Mutating a nanobody against a quinol monooxygenase

The target is a quinol monooxygenase from Bacillaceae: MTEIIINAVLKAKSGKGELLRKELLNLVEASRMEDGCLQYTLHESVENSDTFIFYERWKDEEALIFHMNAEHYKYCGQQTEPLLEKQEIHRLQIVNS

The starting nanobody, numbered sequentially along its chain, is: EVQLVESGGGLVQPGGSLTLSCAASGFISDYDLTAWYRQAPGKKRELVAGILRDGSTFYADSVKGRFTISRDNAKNSVYLQMNSLRAEDTAVYYCAAIDYGPEVFKPKHYWGQGTLVTVSS

Predicted starting complex, target first:
């Protein structure tokens, strides 16, 4: 019942933004096919940086664990390692008002 | 880096029970997830049960109602109570401590050496 909300921030090395975008889009396609994936949306900064952000919603903790152990996740990590300058993951909760 | 040591494995008959223990060299409450995994011959390692930092638990469907994970933070230990054991539960069982961040594609997994559970007549 309690969804997991993830925000992942990824910054490409100078000149590597197009290559990073391609790999991240492949990850979007595969991740959306996972049974526990409720949302998997890639965003890019409109400013002068090679910054990309995933907004993810997962059904539960088991779904997130499955995702992080999936072959498409591991493959994306391998392909993007030489392309990334910075990568951060944040687990979020809604601030109720 | 936490070091993890499993114990309690052995030979048991179908329908029997075992308790696995995992002793940690550091504070297991410092990790996002503490879990038991298992690997049967010729199969991939699979998640069996987990306990989150906040103490909430979850189980693979194949073990729900039969297995119970628990944690003793004062002793830095994690336990797996296995009841109503079946032949398909035969595997090497691994204790794990896991951090998901801070880097997106680099979750950190710390593994014990494993303890063998054999369910056989």
């Amino acid at each position: 019942m309690t969804e997991i909300i993830i925000n992942a921030v990824l910054k490409a090395k100078s000149g590597k933004g197009e290559l990073l975008r391609k790999e991240l889009l492949n990850l979007v396609e595969a991740s959306r096919m996972e049974d526990g994936c409720l949302q998997y949306t890639l965003h890019e900064s409109v400013e002068n940086s090679d910054t990309f952000i995933f907004y993810e919603r997962w059904k539960d903790e088991e779904a997130l664990i499955f995702h992080m152990n999936a072959e498409h996740y591991k493959y994306c990590g391998q392909q993007t390692e030489p392309l990334l300058e910075k990568q951060e993951i944040h687990r979020l909760q809604i601030v109720n008002s | 880096e936490v070091q993890l040591v499993e114990s309690g494995g052995g030979l048991v008959q179908p329908g029997g029970s075992l308790t696995l223990s995992c002793a940690a060299s550091g504070f297991i409450s410092d990790y996002d997830l503490t879990a038991w995994y298992r690997q049967a011959p010729g199969k991939k390692r699979e998640l069996v049960a987990g306990i989150l930092r906040d103490g909430s638990t979850f189980y693979a469907d194949s073990v729900k109602g039969r297995f119970t994970i628990s944690r003793d933070n004062a002793k830095n230990s994690v336990y797996l109570q296995m009841n109503s054991l079946r032949a398909e539960d035969t595997a090497v069982y691994y204790c794990a401590a896991i951090d998901y961040g801070p880097e997106v594609f680099k979750p950190k997994h710390y593994w014990g050496q494993g303890t063998l559970v054999t369910v056989s007549s």

All the structures and outcomes here are computed predictions, and none has been measured in an experiment.

What does F105W do in the nanobody's CDR3 loop? Phe105 sits among the target's Leu10, Leu27, Tyr73, Cys76, Gly77 and Leu84, and its backbone hydrogen-bonds to Gln87. The design comes out far behind its parent, the starting nanobody, in the prediction. It has no reliable placement on the target, perhaps because tryptophan is too large for this mostly hydrophobic pocket.

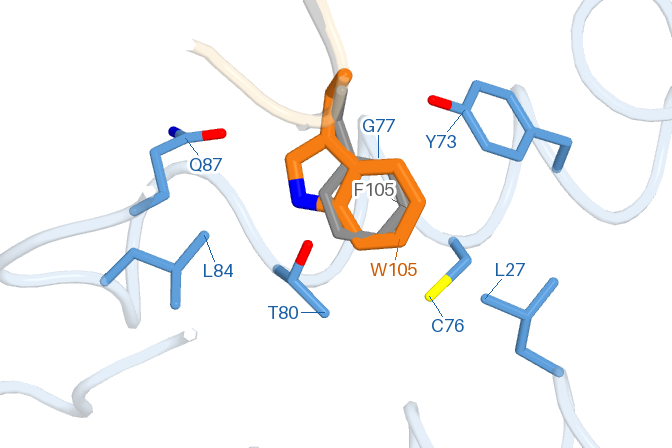
F105W, with the old side chain in gray, the new one in orange and target residues, including Leu27, Tyr73 and Leu84, in blue. Each close-up shows one of several predicted models, with close polar atoms joined by dashes; the description keeps to bonds found in a majority of the models.

What about Y100F, which removes a hydroxyl from a CDR3 residue lying against the target's Met68? This mutation is predicted to boost binding, and the design becomes the parent. Phe100 touches both Ile65 and Met68 on the target, a nonpolar patch that may prefer a plain ring. Elsewhere, the nanobody's Phe58 leaves target Glu61, while its framework gains contacts: Tyr37 hydrogen-bonds to target Asn69, Lys44 forms a salt bridge with target Glu71, and Leu47 meets target Phe66.

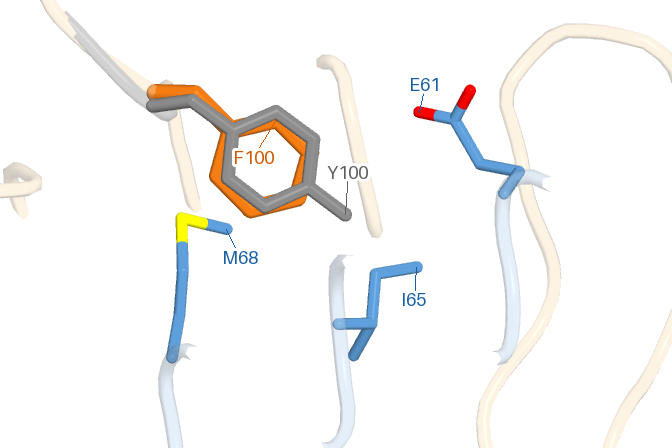
Y100F beside the target's Glu61, Ile65 and Met68.

Does Y59R matter, when Tyr59 in CDR2 only grazes the target's Glu62 and Phe66? The design comes out ahead in the prediction, so the parent now carries Y59R and Y100F. Arg59 is just as peripheral, though the nanobody's Tyr37 now also rests against target Asn69. A positive charge near the acidic Glu62 might help, but the contacts offer no clear explanation.

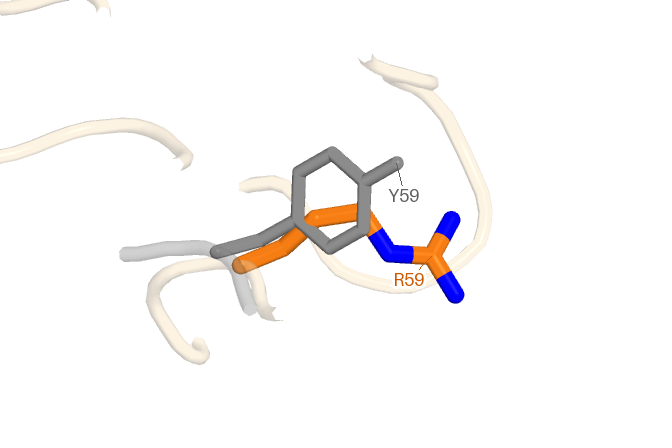
Y59R, with no target residue near enough to be drawn.

How does F105I fare, replacing the ring held by the target's Leu27, Tyr73 and Leu84 with a branched side chain? It is predicted to diminish binding sharply, and no convincing complex forms. Isoleucine is hydrophobic too, which suggests that the pocket depends on size and shape as well.

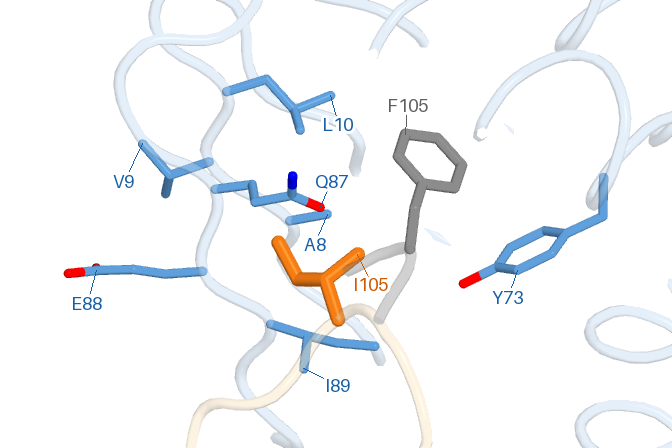
F105I laid onto the parent's pose, near the target's Leu10, Tyr73, Gln87 and Ile89.

Can leucine take over the contacts of Phe100 with the target's Ile65 and Met68? F100L falls far behind the parent in the prediction. The nanobody's position becomes uncertain, possibly because leucine cannot cover this patch as a broad, flat ring does.

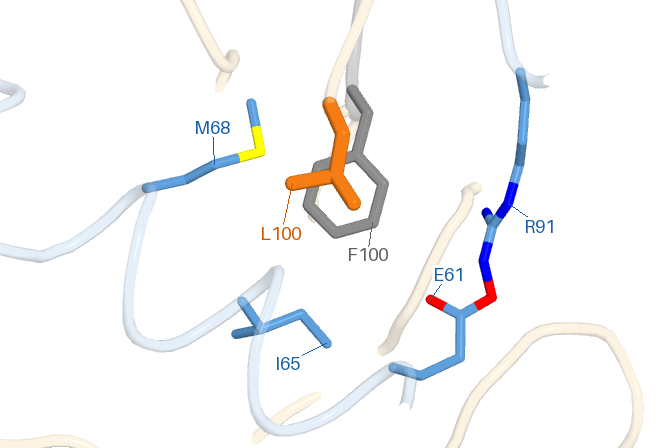
F100L with the target's Glu61, Ile65, Met68 and Arg91.

What happens with L33F, which enlarges a CDR1 residue touching the target's Ile65? Predicted binding is greatly diminished, and the design has no dependable binding pose. There may be too little room for another ring here, since the nanobody's Leu52, Phe58 and Phe100 already gather around Ile65.

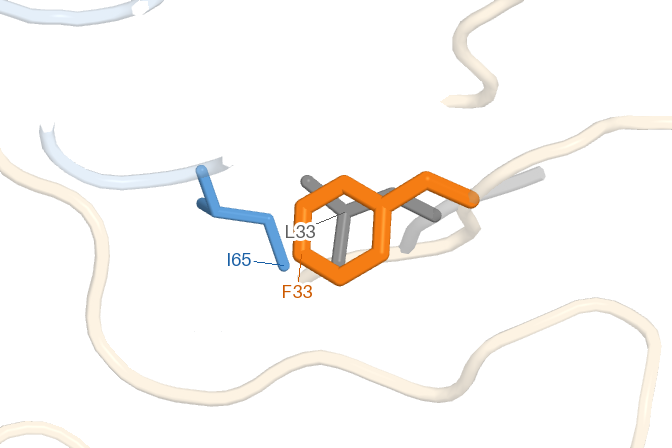
L33F next to the target's Ile65.

How does CDR3 respond to E103L, which removes the charge from a glutamate resting on the target's Gln87? The design lands far behind in the prediction. It cannot be placed with confidence, a larger effect than the glutamate's modest contact would explain.

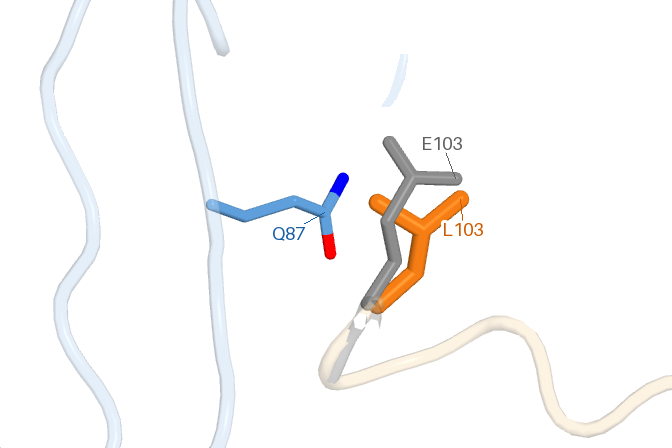
E103L next to the target's Gln87.

What if that glutamate beside the target's Gln87 becomes small and polar, with E103T? This too is predicted to diminish binding heavily, leaving no trustworthy pose. Polarity alone seems insufficient, and the charge or length of glutamate may matter in a way the contacts do not show.

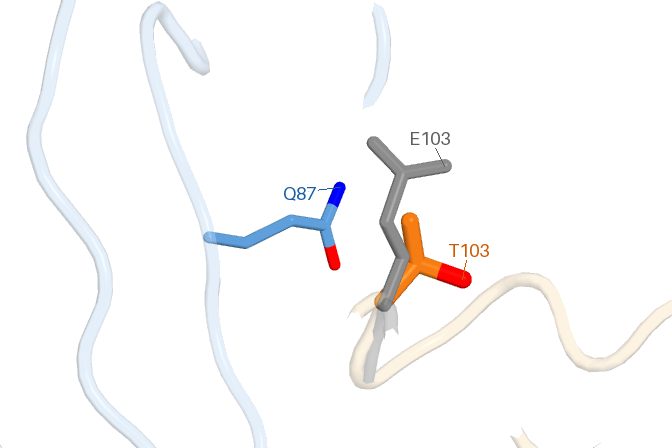
E103T alongside the target's Gln87.

What comes of L52A, trimming a CDR2 leucine that lies against the target's Glu61 and Ile65? The prediction puts it far behind the parent. Ala52 still touches Glu61 but no longer reaches Ile65, and the nanobody's Tyr37 and Lys44 lose contacts with target Asn69 and Glu71. Leucine's reach probably helps seat the nanobody along this helical surface.

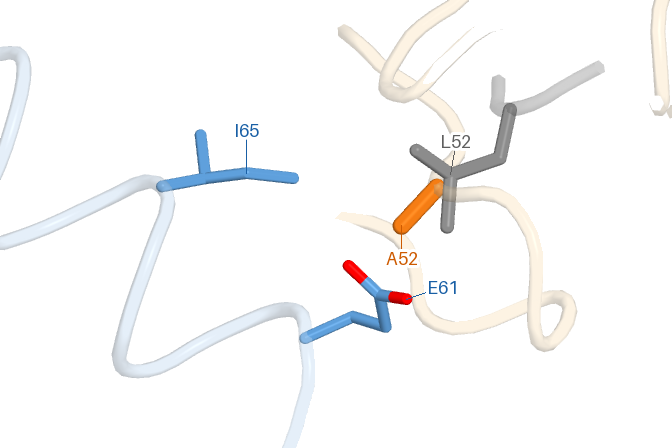
L52A with the target's Glu61 and Ile65.

And L52N together with E103M, changing the leucine on the target's Glu61 and Ile65 and the glutamate on its Gln87? The pair is predicted to diminish binding substantially. Asn52 hydrogen-bonds to Glu61 but gives up Ile65, while Met103 stays on Gln87. The nanobody's Phe58 regains target Glu61 and its Lys106 forms a salt bridge with target Glu81, yet the same framework contacts vanish as with L52A. Losing Ile65 is a plausible shared cause, although the two mutations cannot be separated here.

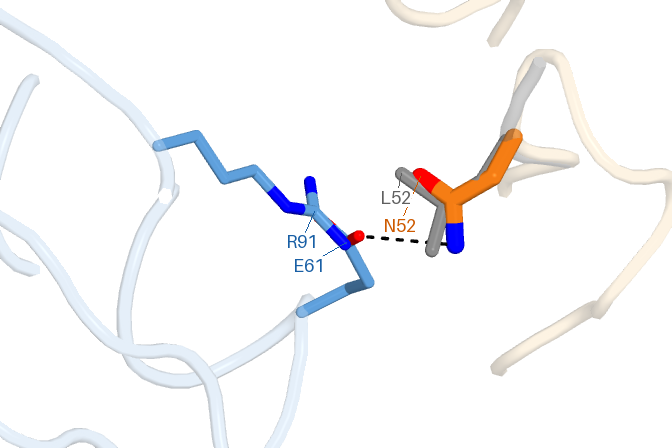
L52N near the target's Glu61 and Arg91, with the parent laid onto the new pose.

What is the effect of K106T, at a CDR3 lysine that only brushes the target's Gln87? The design comes out far behind in the prediction. Thr106 makes no lasting contact, and packing is lost between nanobody Tyr37 and target Asn69 and between nanobody Val104 and target Gln87. The lysine may act indirectly, through its charge or by supporting the loop's shape.

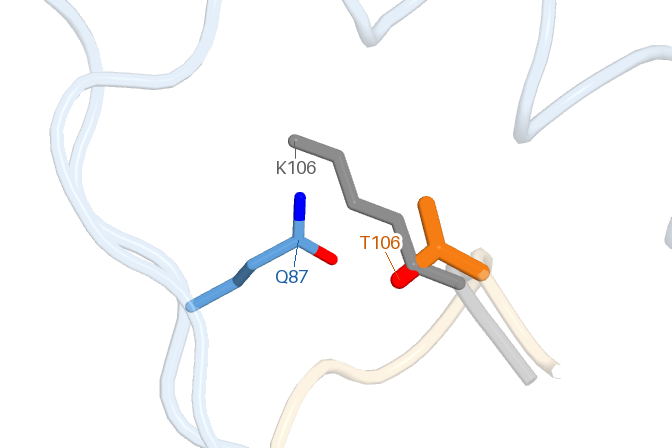
K106T near the target's Gln87.

How do V104Y and F105M work together? In the parent, Val104 in CDR3 nestles against the target's Ala8, Leu10, Gln87, Glu88 and Ile89, and Phe105 fills the pocket by target Leu27 and Tyr73. The combination is predicted to diminish binding severely, and no well-defined complex emerges. Tyrosine might crowd the target's strands, or methionine might fill the pocket poorly, but neither is tested alone.

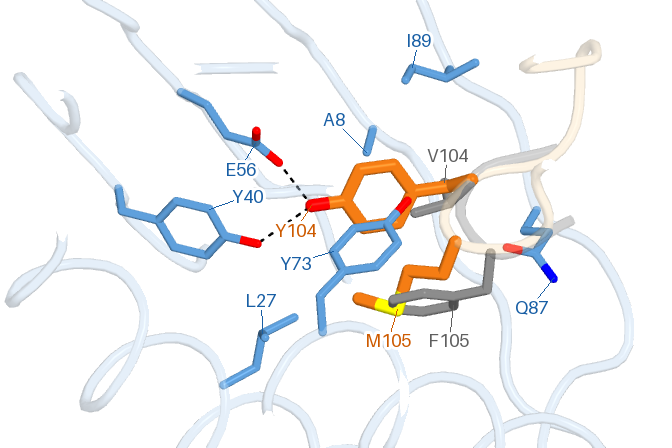
V104Y and F105M among the target's Ala8, Leu27, Tyr40, Tyr73 and Ile89.

What about V104K, which puts a charge where valine touches those same strands and makes backbone hydrogen bonds to the target's Tyr73 and Gln87? It comes out roughly level in the prediction, and the parent keeps its valine. Lys104 touches target Ala8, Phe54 and Tyr73, hydrogen-bonds to Tyr40 and forms a salt bridge with Glu56. These new partners appear to offset the loss of most of the valine's strand packing, its bond to Tyr73 and the contact of nanobody Phe105 with target Leu84.

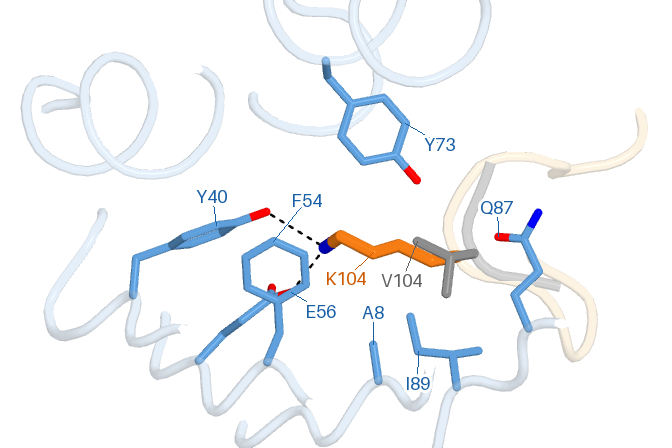
V104K with the target's Ala8, Tyr40, Phe54, Glu56 and Tyr73.

What follows from pairing F58K with P102L? Phe58 in CDR2 covers the target's Glu62, Ile65 and Phe66, while Pro102 in CDR3 shares a backbone-to-backbone hydrogen bond with target Ile89. The design drops far behind in the prediction and lacks a credible pose. A charge on a largely nonpolar patch could be responsible, as could the loss of proline's rigidity, or both.

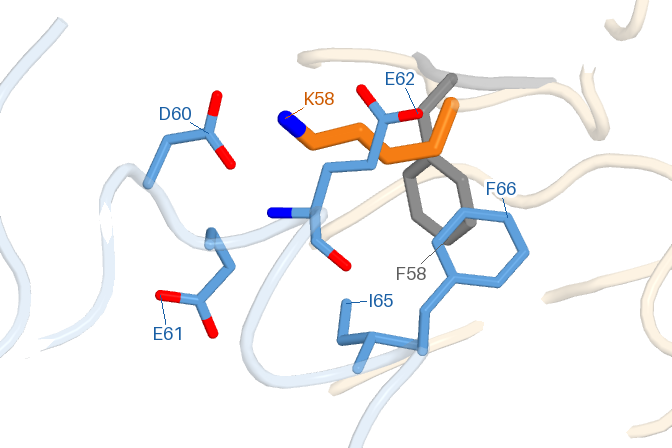
F58K laid onto the parent's pose, near the target's Glu62, Ile65 and Phe66.

How does the pocket formed by the target's Leu27, Tyr73 and Leu84 take to valine in place of Phe105? F105V is predicted to diminish binding greatly, with the nanobody's placement again unresolved. Valine is probably too short to fill the space the ring occupies.

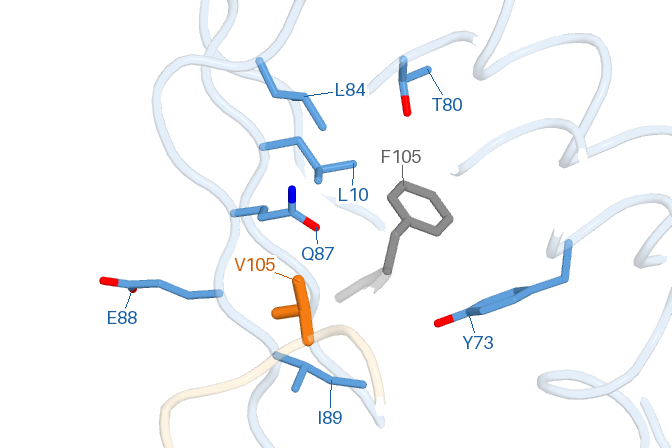
F105V laid onto the parent's pose, near the target's Leu10, Tyr73, Leu84 and Gln87.

What does F100E do, exchanging the ring on the target's Ile65 and Met68 for an acid? It finishes far behind the parent in the prediction, without a reliable pose. Glutamate likely suits this nonpolar patch poorly, and the target's nearby Glu61 may repel it.

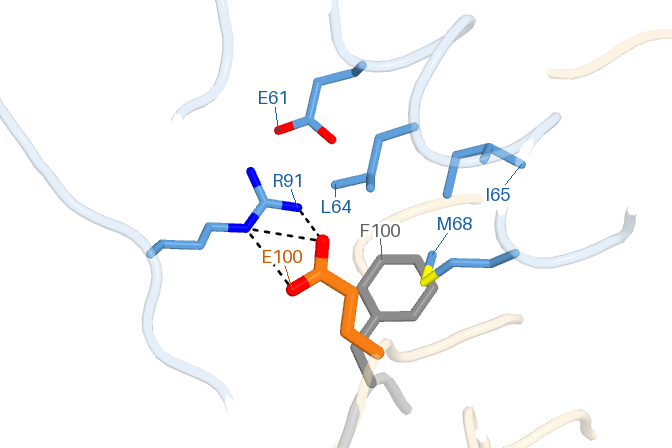
F100E with the target's Glu61, Ile65, Met68 and Arg91.

What if F58L and E103L put leucines in place of both the ring on the target's Glu62, Ile65 and Phe66 and the glutamate on its Gln87? Predicted binding is much diminished. Both leucines keep those partners, while the nanobody's Phe105 trades target Leu84 for Leu10 and Leu24, and its Lys106 meets target Glu81. These shifts do not readily explain the result, but E103L is the likelier cause, since it also falls far behind alone.

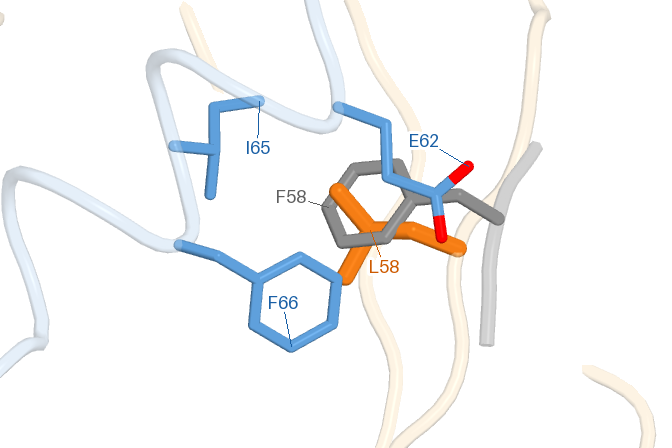
F58L, from the design with E103L, beside the target's Glu62, Ile65 and Phe66.

How does F58L fare with I98V instead, pairing the same change over the target's Glu62, Ile65 and Phe66 with one at a CDR3 residue that has no persistent target contact? This design comes out ahead in the prediction and becomes the parent. Leu58 keeps the ring's partners, and Val98 likewise stays out of regular contact. The nanobody's Arg59 gains a backbone hydrogen bond to target Glu62, while its Val104 loses one to target Gln87. A subtle reseating may be at work, but neither mutation can take the credit alone.

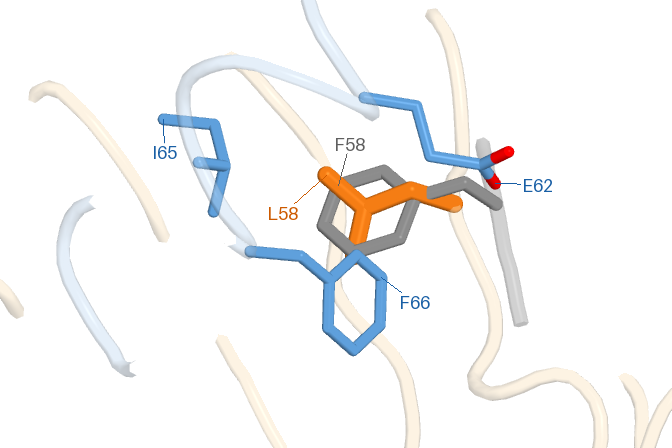
F58L, from the design with I98V, beside the target's Glu62, Ile65 and Phe66.

The best design overall carries F58L, Y59R, I98V and Y100F. It comes out far ahead of the starting nanobody in the prediction, with a confidently modelled interface.

Its sequence is: EVQLVESGGGLVQPGGSLTLSCAASGFISDYDLTAWYRQAPGKKRELVAGILRDGSTLRADSVKGRFTISRDNAKNSVYLQMNSLRAEDTAVYYCAAVDFGPEVFKPKHYWGQGTLVTVSS

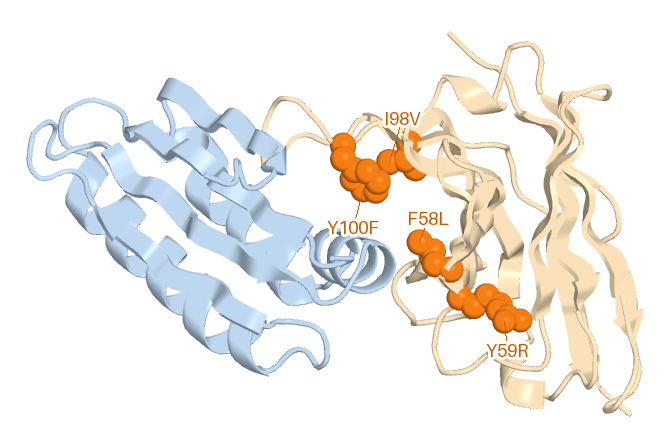
The final complex, with the target in pale blue, the nanobody in pale orange and the side chains that differ from the start as orange spheres.

The predictions favor a binder that holds two areas of this target. The first is the pocket around the target's Leu27, Tyr73 and Leu84, with its neighboring strands. Here they favor phenylalanine at binder position 105 over tryptophan, isoleucine or valine. Binder position 104 accepts either a valine against the strands or a lysine reaching target Glu56, and the binder's Pro102 supplies a backbone bond to target Ile89. The binder's Glu103 and Lys106 are best kept, light as their contacts look.

The second area is the helical surface around the target's Ile65, Phe66 and Met68. It favors nonpolar binder side chains of particular sizes: phenylalanine at 100, leucine at 33 and 52, and leucine or phenylalanine at 58. Around them, the binder's Tyr37 hydrogen-bonds to target Asn69, its Lys44 pairs with target Glu71, and its Arg59 and Lys64 meet target Glu62. The predictions argue against removing the ring at 100, shortening 52 or enlarging 33, and favor a closely fitted nonpolar center with polar and positively charged residues at its rim.